A protein surface that mixes oily and charged side chains poses an awkward problem: a binder has to cover the nonpolar groups without stranding nearby charges away from water. The target here, a KfrA N-terminal DNA-binding domain-containing protein from Burkholderiaceae, presents such a surface, mostly on helices. The binder is an antibody Fv. All structures and outcomes below are computed, so the verdicts reflect predictions and not measured affinities.

Target sequence: MSAANTDTLARMRSALDQHTGGSLPAAELVKSWREAASALTLPPVFGQAMEELLRRLEMSAVFAQDSCSFSSTAVTDQLKRWLDKAATV

Starting heavy and light chains: VH: QVQLVQSGAEVKKPGASVKVSCKASGYTFTYHIMHWVRQAPGQGLEWMGRIHPIFELTKYAPRLQDRVTMTRDTSTSTVYMELSSLRSEDTAVYYCARDFGLSLDYWGQGTTVTVSS VL: DVVMTQSPLSLPVTLGQPASISCKSSQSLKYRDRFISLNWFQQRPGQSPRRLIYEVSKRASGVPDRFSGSGSGTDFTLKISRVEAEDVGVYYCMQYGLTLATFGQGTRLEIK

Here is the predicted structure of the unmutated complex.
Amino acid sequence: MSAANTDTLARMRSALDQHTGGSLPAAELVKSWREAASALTLPPVFGQAMEELLRRLEMSAVFAQDSCSFSSTAVTDQLKRWLDKAATV
Amino acid sequence: QVQLVQSGAEVKKPGASVKVSCKASGYTFTYHIMHWVRQAPGQGLEWMGRIHPIFELTKYAPRLQDRVTMTRDTSTSTVYMELSSLRSEDTAVYYCARDFGLSLDYWGQGTTVTVSS
Amino acid sequence: DVVMTQSPLSLPVTLGQPASISCKSSQSLKYRDRFISLNWFQQRPGQSPRRLIYEVSKRASGVPDRFSGSGSGTDFTLKISRVEAEDVGVYYCMQYGLTLATFGQGTRLEIK
Repeated sequence: MSAANTDTLARMRSALDQHTGGSLPAAELVKSWREAASALTLPPVFGQAMEELLRRLEMSAVFAQDSCSFSSTAVTDQLKRWLDKAATV
Repeated sequence: QVQLVQSGAEVKKPGASVKVSCKASGYTFTYHIMHWVRQAPGQGLEWMGRIHPIFELTKYAPRLQDRVTMTRDTSTSTVYMELSSLRSEDTAVYYCARDFGLSLDYWGQGTTVTVSS
Repeated sequence: DVVMTQSPLSLPVTLGQPASISCKSSQSLKYRDRFISLNWFQQRPGQSPRRLIYEVSKRASGVPDRFSGSGSGTDFTLKISRVEAEDVGVYYCMQYGLTLATFGQGTRLEIK
């Protein structure tokens, strides 16, 4: 894995940790990840998966805490898994 | 050469389920989304949904999302589409198709599913 | 959902003459989503669909240059400059975003 990916993935993980810890709003997490993704060199399926997950967060943030059909914890766990898989490329 | 080889024809009764397979070869299976598209006799193409094989992330057409499930087995490079609570209107040819660049560049040979009352 | 509407649905054409197929989307394909692509497929009788055009105007490998795609926003067109006997079949447009894809209802091209 390239040095550029390593630094970028570390920034993305830090933003995700800040969000799950309650100090970074979902909208700022999404913005941070979309900006960081342009520096990544990964197979295209990674970008496709990331954008799908980020859109799920955006929908959650628009409707706030009352969504009964969807859990933000489930999406953030999938983002952690995404980071773990990206680090092995 | 990319190949998508689907399982054979199925005959089912209303209310049953069907599971169609699509075995991929000639490319890195986990690096491409797989789509399912169906076509009823004499009708047009209907997109059913797609799956990311590396993440097993799915998205389904809203009309079908209560009845369709897509899964994969990375050890055999195979994608599955299962449709439950079958109705006569589910009679169709079912295709898998590989995603490349937000397009469907390779298609399977099709699997005929017949639902007869 | 984005609805894709093709016209005409039936297109009889004399050999050697041009053909044009329209595809209109119910929403602009550039609105708020940079990952939307407009595609054209050909399905010959008894065969699986085959990709012709992707990204509005790019020809797939092995597709003759008599096929061309154009358009933007909500209005897209597939043109065949000179129809040949092998062009008989049904033509579908498809929009594809990161979440959902939808097909037009198809245009049956026949030689009259």

Numbering is sequential along each chain, with no antibody scheme applied. At the start, the heavy chain's CDR-H2 loop supplies most of the interface, meeting target Phe46, Ala49, Glu52 and Trp82, among others. Each round edits the baseline, meaning the best design so far.

Round 1: what does heavy D99H do in CDR-H3?

Result: The predicted effect is neutral, and the baseline stays. Heavy Asp99 only grazes target Gln48, whereas histidine forms a hydrogen bond with it. The new bond may simply repay the cost of taking both polar groups away from water.

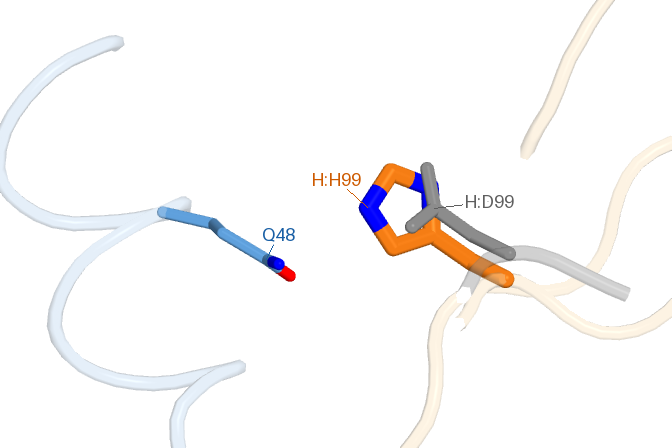
Heavy D99H beside target Gln48, with the old side chain in gray, the new one in orange and the target residue in blue. Only one of the repeated predictions is pictured each time, with dashes for its possible hydrogen bonds; the description keeps to bonds found in a majority of the models.

Round 2: how do heavy I54L and light L98D fare together?

Result: The pair has a negative predicted effect and is dropped. In the baseline, heavy Ile54 in CDR-H2 rests against target Phe46 and Lys85, while light Leu98 in CDR-L3 lies against target Glu51 and Arg55. The variant cannot be placed reliably on the target, so its contacts are unknown, and neither edit can be blamed alone.

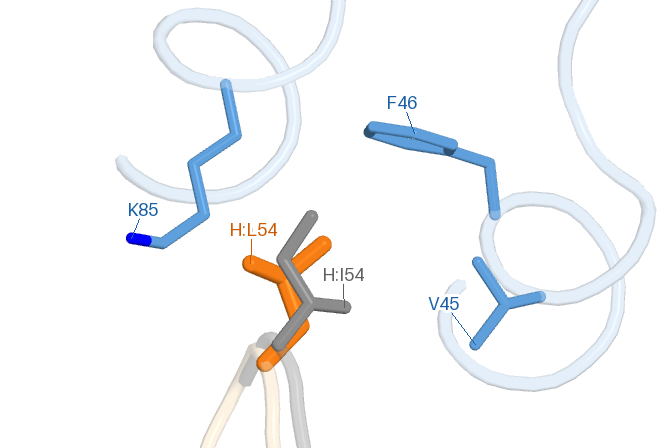
Heavy I54L with target Val45, Phe46 and Lys85.

Round 3: what happens with light L98G on its own?

Result: The predicted effect is negative, so leucine stays. Glycine removes the side chain that meets target Glu51 and Arg55, and no dependable binding geometry emerges. Charged residues have hydrocarbon stems that a leucine can cover, and losing that cover, or loosening the loop, could account for the decline.

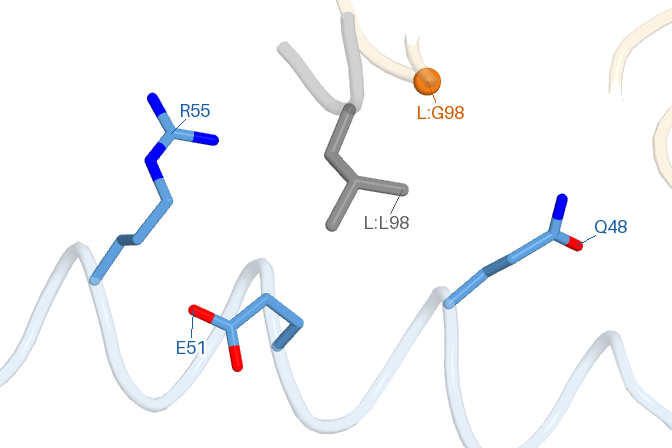
Light L98G with target Gln48, Glu51 and Arg55.

Round 4: what comes of heavy H52I in CDR-H2?

Result: The predicted effect is strongly positive, and this becomes the baseline. Heavy His52 touches target Gln48 and Ala49 and hydrogen-bonds to target Glu52. Isoleucine keeps only the Ala49 contact. Elsewhere, heavy Ile33 gains target Val45, while light Leu98 eases away from target Arg55. A nonpolar side chain probably suits the alanine's methyl group better than a polar ring does, enough to outweigh a lost hydrogen bond.

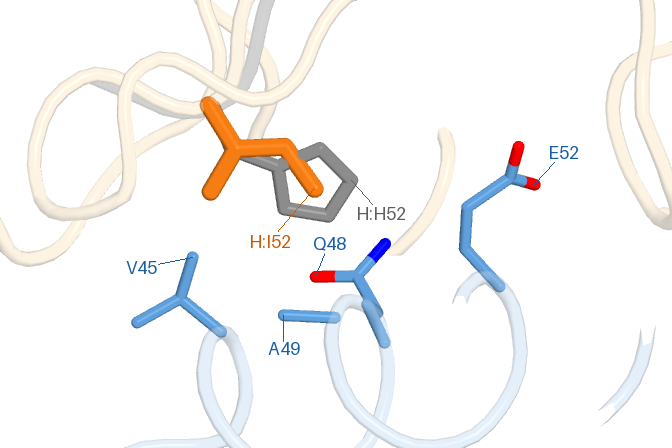
Heavy H52I among target Val45, Gln48, Ala49 and Glu52.

Round 5: how does the same loop respond to heavy I54V plus F55P?

Result: Together they give a negative predicted effect, and neither is kept. Heavy Phe55 spans target Phe46, Ala49, Trp82 and Lys85, but proline meets just Gln78 and Trp82. Heavy Val54 holds on to target Lys85 and loses Phe46. Although heavy Tyr31 picks up Phe46, the smaller side chains seem to leave the aromatic patch poorly covered. Their separate costs are unknown.

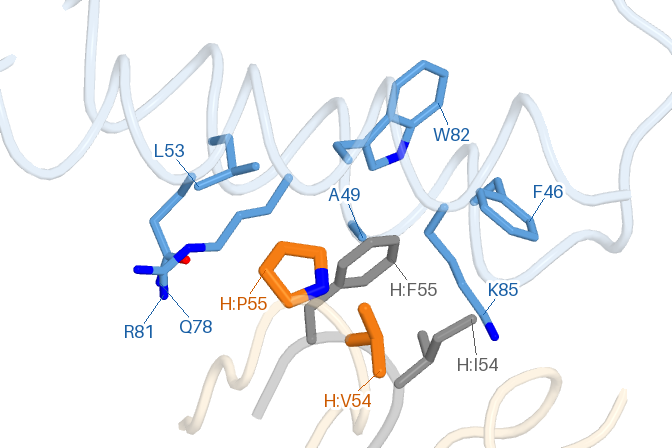
Heavy I54V and F55P with target residues including Phe46, Ala49, Gln78, Trp82 and Lys85.

Round 6: does heavy L57I, also in CDR-H2, make a difference?

Result: The prediction is essentially unchanged, and leucine remains. Both isomers sit against target Leu53. Light Thr99 gains a contact with target Arg55 as heavy Ile33 loses target Val45, which may amount to an even trade.

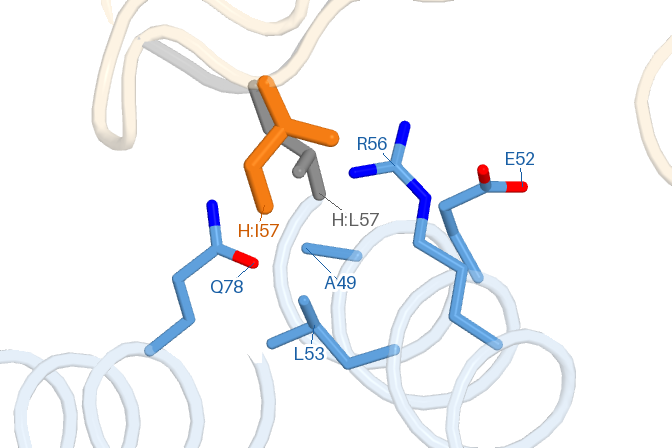
Heavy L57I with target Ala49, Glu52, Leu53, Arg56 and Gln78.

Round 7: what about the charged pair heavy L57R and light L98D?

Result: Their predicted effect is negative, leaving the baseline as it is. Heavy Arg57 retains the contact with target Leu53 and adds a salt bridge to Glu52 and a hydrogen bond to Gln78. Light Asp98 settles against target Arg55 in a salt bridge, where leucine only brushes it. However, heavy Arg57 also lies near target Arg56. That repulsion, or the cost of stripping water from the new charges, may outweigh the added bonds.

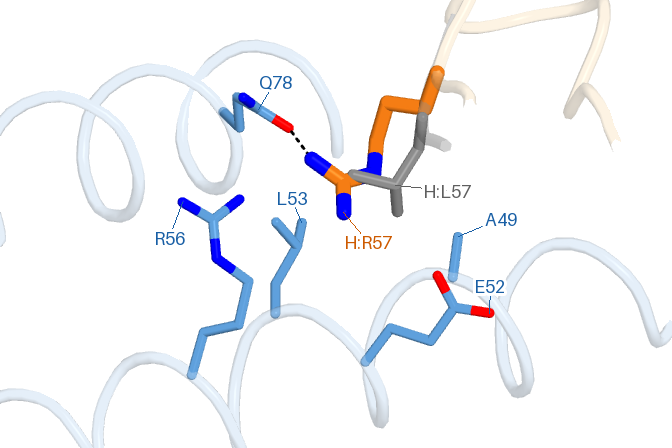
Heavy L57R with target Glu52, Leu53, Arg56 and Gln78.

Round 8: what does light R34T do in CDR-L1?

Result: It is neutral in the prediction and is not carried forward. Light Arg34 forms a salt bridge with target Glu51 but sits close to the target's own Arg34. Threonine makes no lasting contact with the target. An attraction and a repulsion disappear together, and they plausibly cancel.

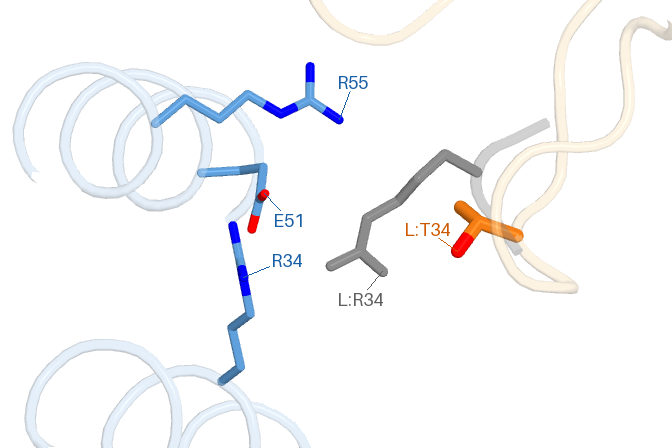
Light R34T with target Arg34, Glu51 and Arg55.

Round 9: where do heavy Y31I and light Y96S lead?

Result: The predicted effect is negative, and both tyrosines stay. In CDR-H1, heavy Ile31 contacts target Pro43 just as tyrosine does. In CDR-L3, light Ser96 gives up a faint touch on target Gln48. These small contact changes do not explain the outcome or show which edit is responsible.

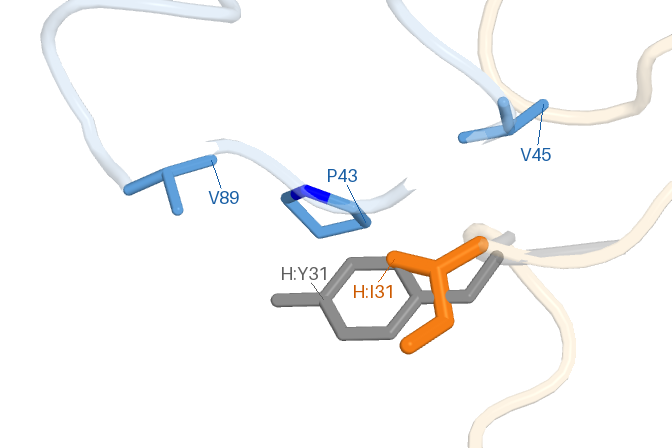
Heavy Y31I with target Pro43, Val45 and Val89.

Round 10: how does heavy L57V compare with the baseline?

Result: This edit has a strongly negative predicted effect and is discarded. Heavy Leu57 leans on target Leu53, but with valine the complex has no trustworthy modelled arrangement. Isoleucine is tolerated here and branches next to the backbone just as valine does, so insufficient reach is a likelier cause than branching.

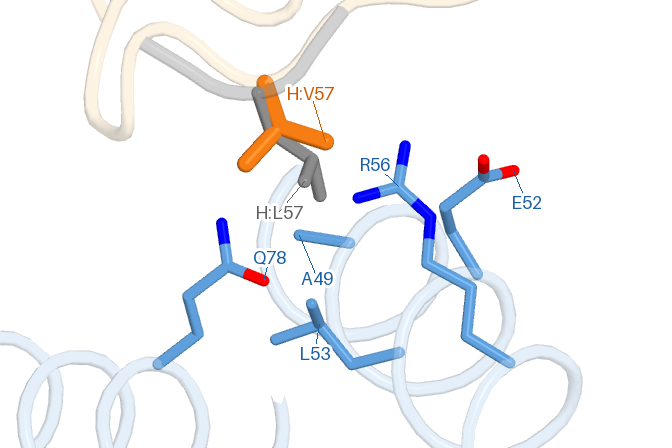
Heavy L57V with target Ala49, Glu52, Leu53, Arg56 and Gln78.

Round 11: what follows from light R34W?

Result: The predicted effect is neutral, so arginine remains. Tryptophan gives up the salt bridge to target Glu51, now merely skimming it, and avoids the repulsion from target Arg34. Light Leu98 gains contact with Glu51. With arginine, threonine and tryptophan ranking alike, this position appears to contribute little on balance.

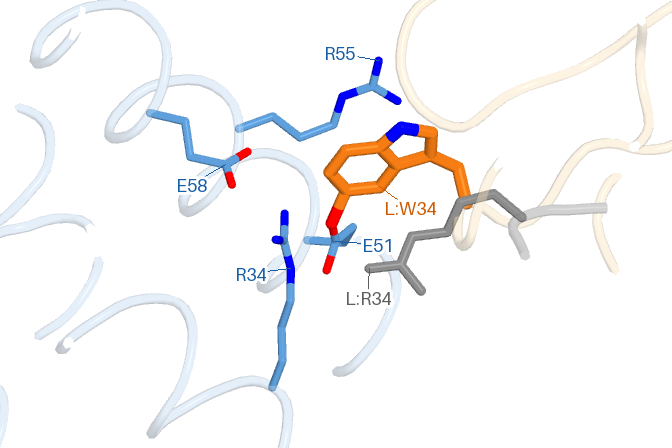
Light R34W with target Arg34, Glu51, Arg55 and Glu58.

Round 12: what is the effect of light Y96R?

Result: The predicted effect is positive, and the edit joins the baseline. Like the tyrosine, light Arg96 hardly reaches target Gln48. The differences lie elsewhere: light Phe35 now rests on target Glu51, and light Leu98 on Glu51 and Arg55. The benefit may therefore be indirect, coming from how the light chain's loops sit against the helix.

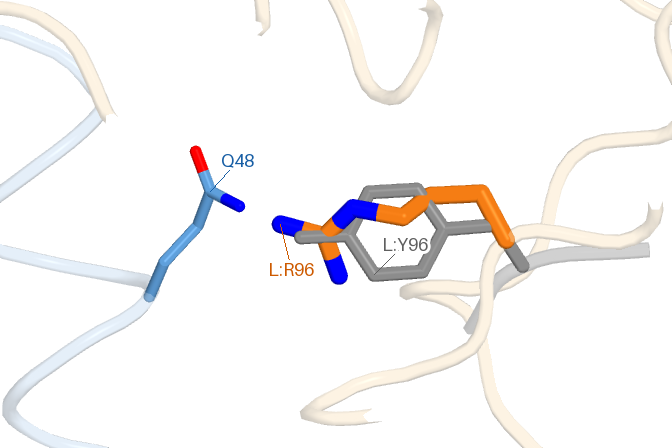
Light Y96R beside target Gln48.

Round 13: how does heavy I33L fare in CDR-H1?

Result: Its predicted effect is negative, and isoleucine is retained. Both side chains contact target Val45 and Gln48, but in the variant light Phe35 loses target Glu51. Moving a methyl branch may shift the fit enough to be felt in the other chain, although the local contacts offer no explanation.

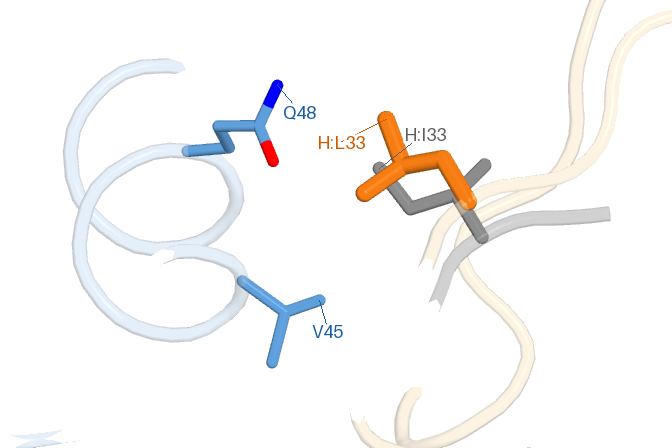
Heavy I33L with target Val45 and Gln48.

Round 14: what do heavy L57M and light L100Q do in combination?

Result: The predicted effect is positive, and both enter the baseline. Heavy Leu57 touches target Glu52 and Leu53 at this stage, and methionine keeps both while also reaching Ala49. Light position 100, in CDR-L3, has no persistent target contact before or after. The longer, flexible methionine is a tempting explanation, but neither edit is tested alone, so the credit belongs to the pair.

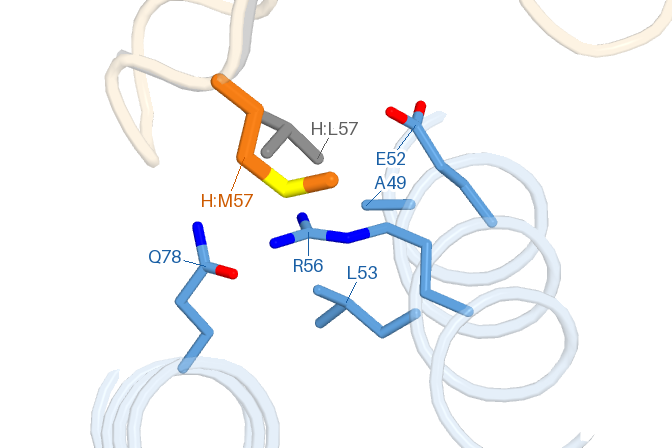
Heavy L57M with target Ala49, Glu52, Leu53, Arg56 and Gln78.

Round 15: what happens with heavy R50N in CDR-H2?

Result: A negative predicted effect leaves arginine in place. Heavy Arg50 forms a salt bridge with target Glu52, while the shorter, uncharged asparagine finds no stable partner on the target. Heavy Ile33 also loses target Val45. A new salt bridge appears between light Arg32 and target Glu58, but it apparently does not compensate.

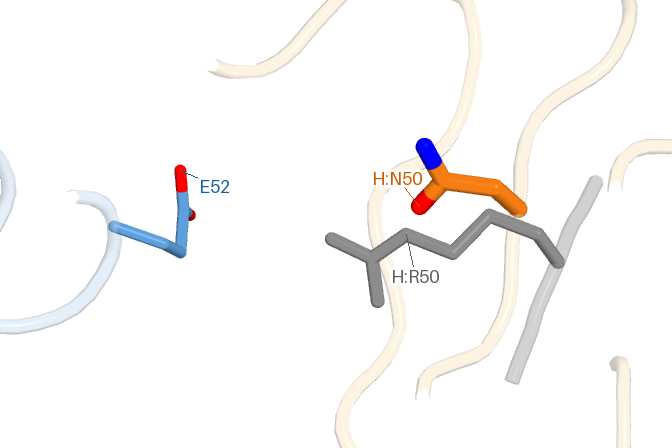
Heavy R50N beside target Glu52.

Round 16: what does heavy I33H bring?

Result: The predicted effect is negative, and the baseline holds. Heavy Ile33 lies against target Val45, whereas histidine sits against target Gln48 and hydrogen-bonds to it. Swapping a nonpolar contact for a polar one looks like a poor trade. Since leucine also falls short, isoleucine's shape probably matters too.

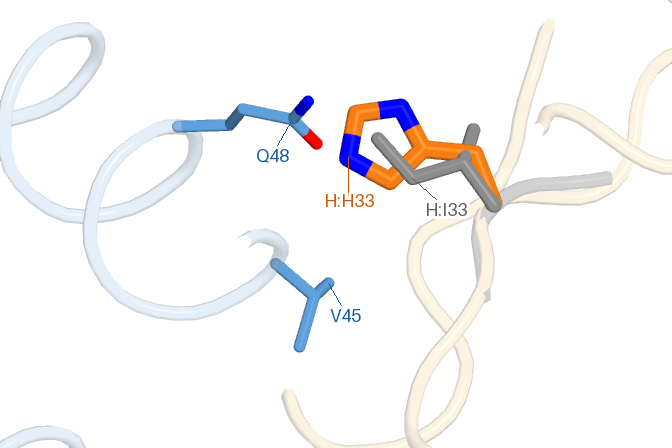
Heavy I33H with target Val45 and Gln48.

The best design overall is the baseline from round 14, carrying heavy H52I and L57M with light Y96R and L100Q. It ranks far above the start, and its interface is predicted with confidence.

Final heavy and light chains: VH: QVQLVQSGAEVKKPGASVKVSCKASGYTFTYHIMHWVRQAPGQGLEWMGRIIPIFEMTKYAPRLQDRVTMTRDTSTSTVYMELSSLRSEDTAVYYCARDFGLSLDYWGQGTTVTVSS VL: DVVMTQSPLSLPVTLGQPASISCKSSQSLKYRDRFISLNWFQQRPGQSPRRLIYEVSKRASGVPDRFSGSGSGTDFTLKISRVEAEDVGVYYCMQRGLTQATFGQGTRLEIK

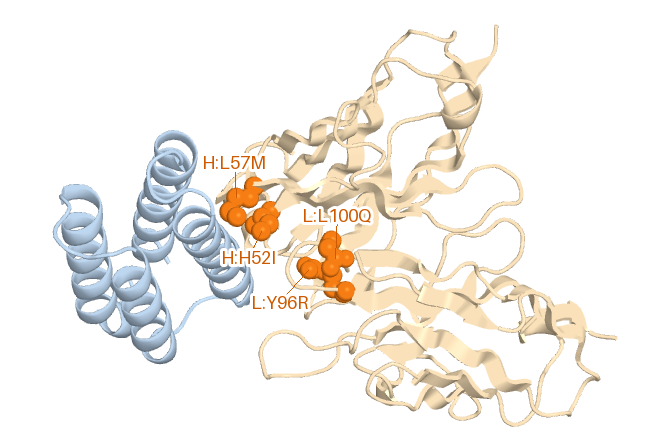
The whole final complex, with the target in pale blue, the binder in pale orange and side chains that differ from the start as orange spheres.

For this target, the predictions favor a nonpolar core built on heavy CDR-H2. Heavy Ile52 covers target Ala49, while heavy Ile54 and the aromatic Phe55 between them cover target Phe46, Trp82 and Lys85. Heavy position 57 is best served by a nonpolar side chain with enough reach for target Leu53, as methionine has in the final design. Alongside, heavy Ile33 fits target Val45 and heavy Tyr31 meets target Pro43.

On the charged side of the site, they favor a long, positive heavy Arg50 paired with target Glu52, and light Leu98 lying across target Glu51, Glu52 and Arg55, with light Thr99 also against Glu52. Arginine is preferred at light 96, perhaps for its influence on neighboring residues, while light 34 tolerates very different side chains.

The predictions argue against valine at heavy 57, shrinking heavy 54 and 55 together, leucine or histidine at heavy 33, glycine at light 98, and giving up the salt bridge from heavy 50. Extra hydrogen bonds and salt bridges do not reliably help in these variants, and close nonpolar fit beside a well-placed charge pair is the better guide to predicted binding.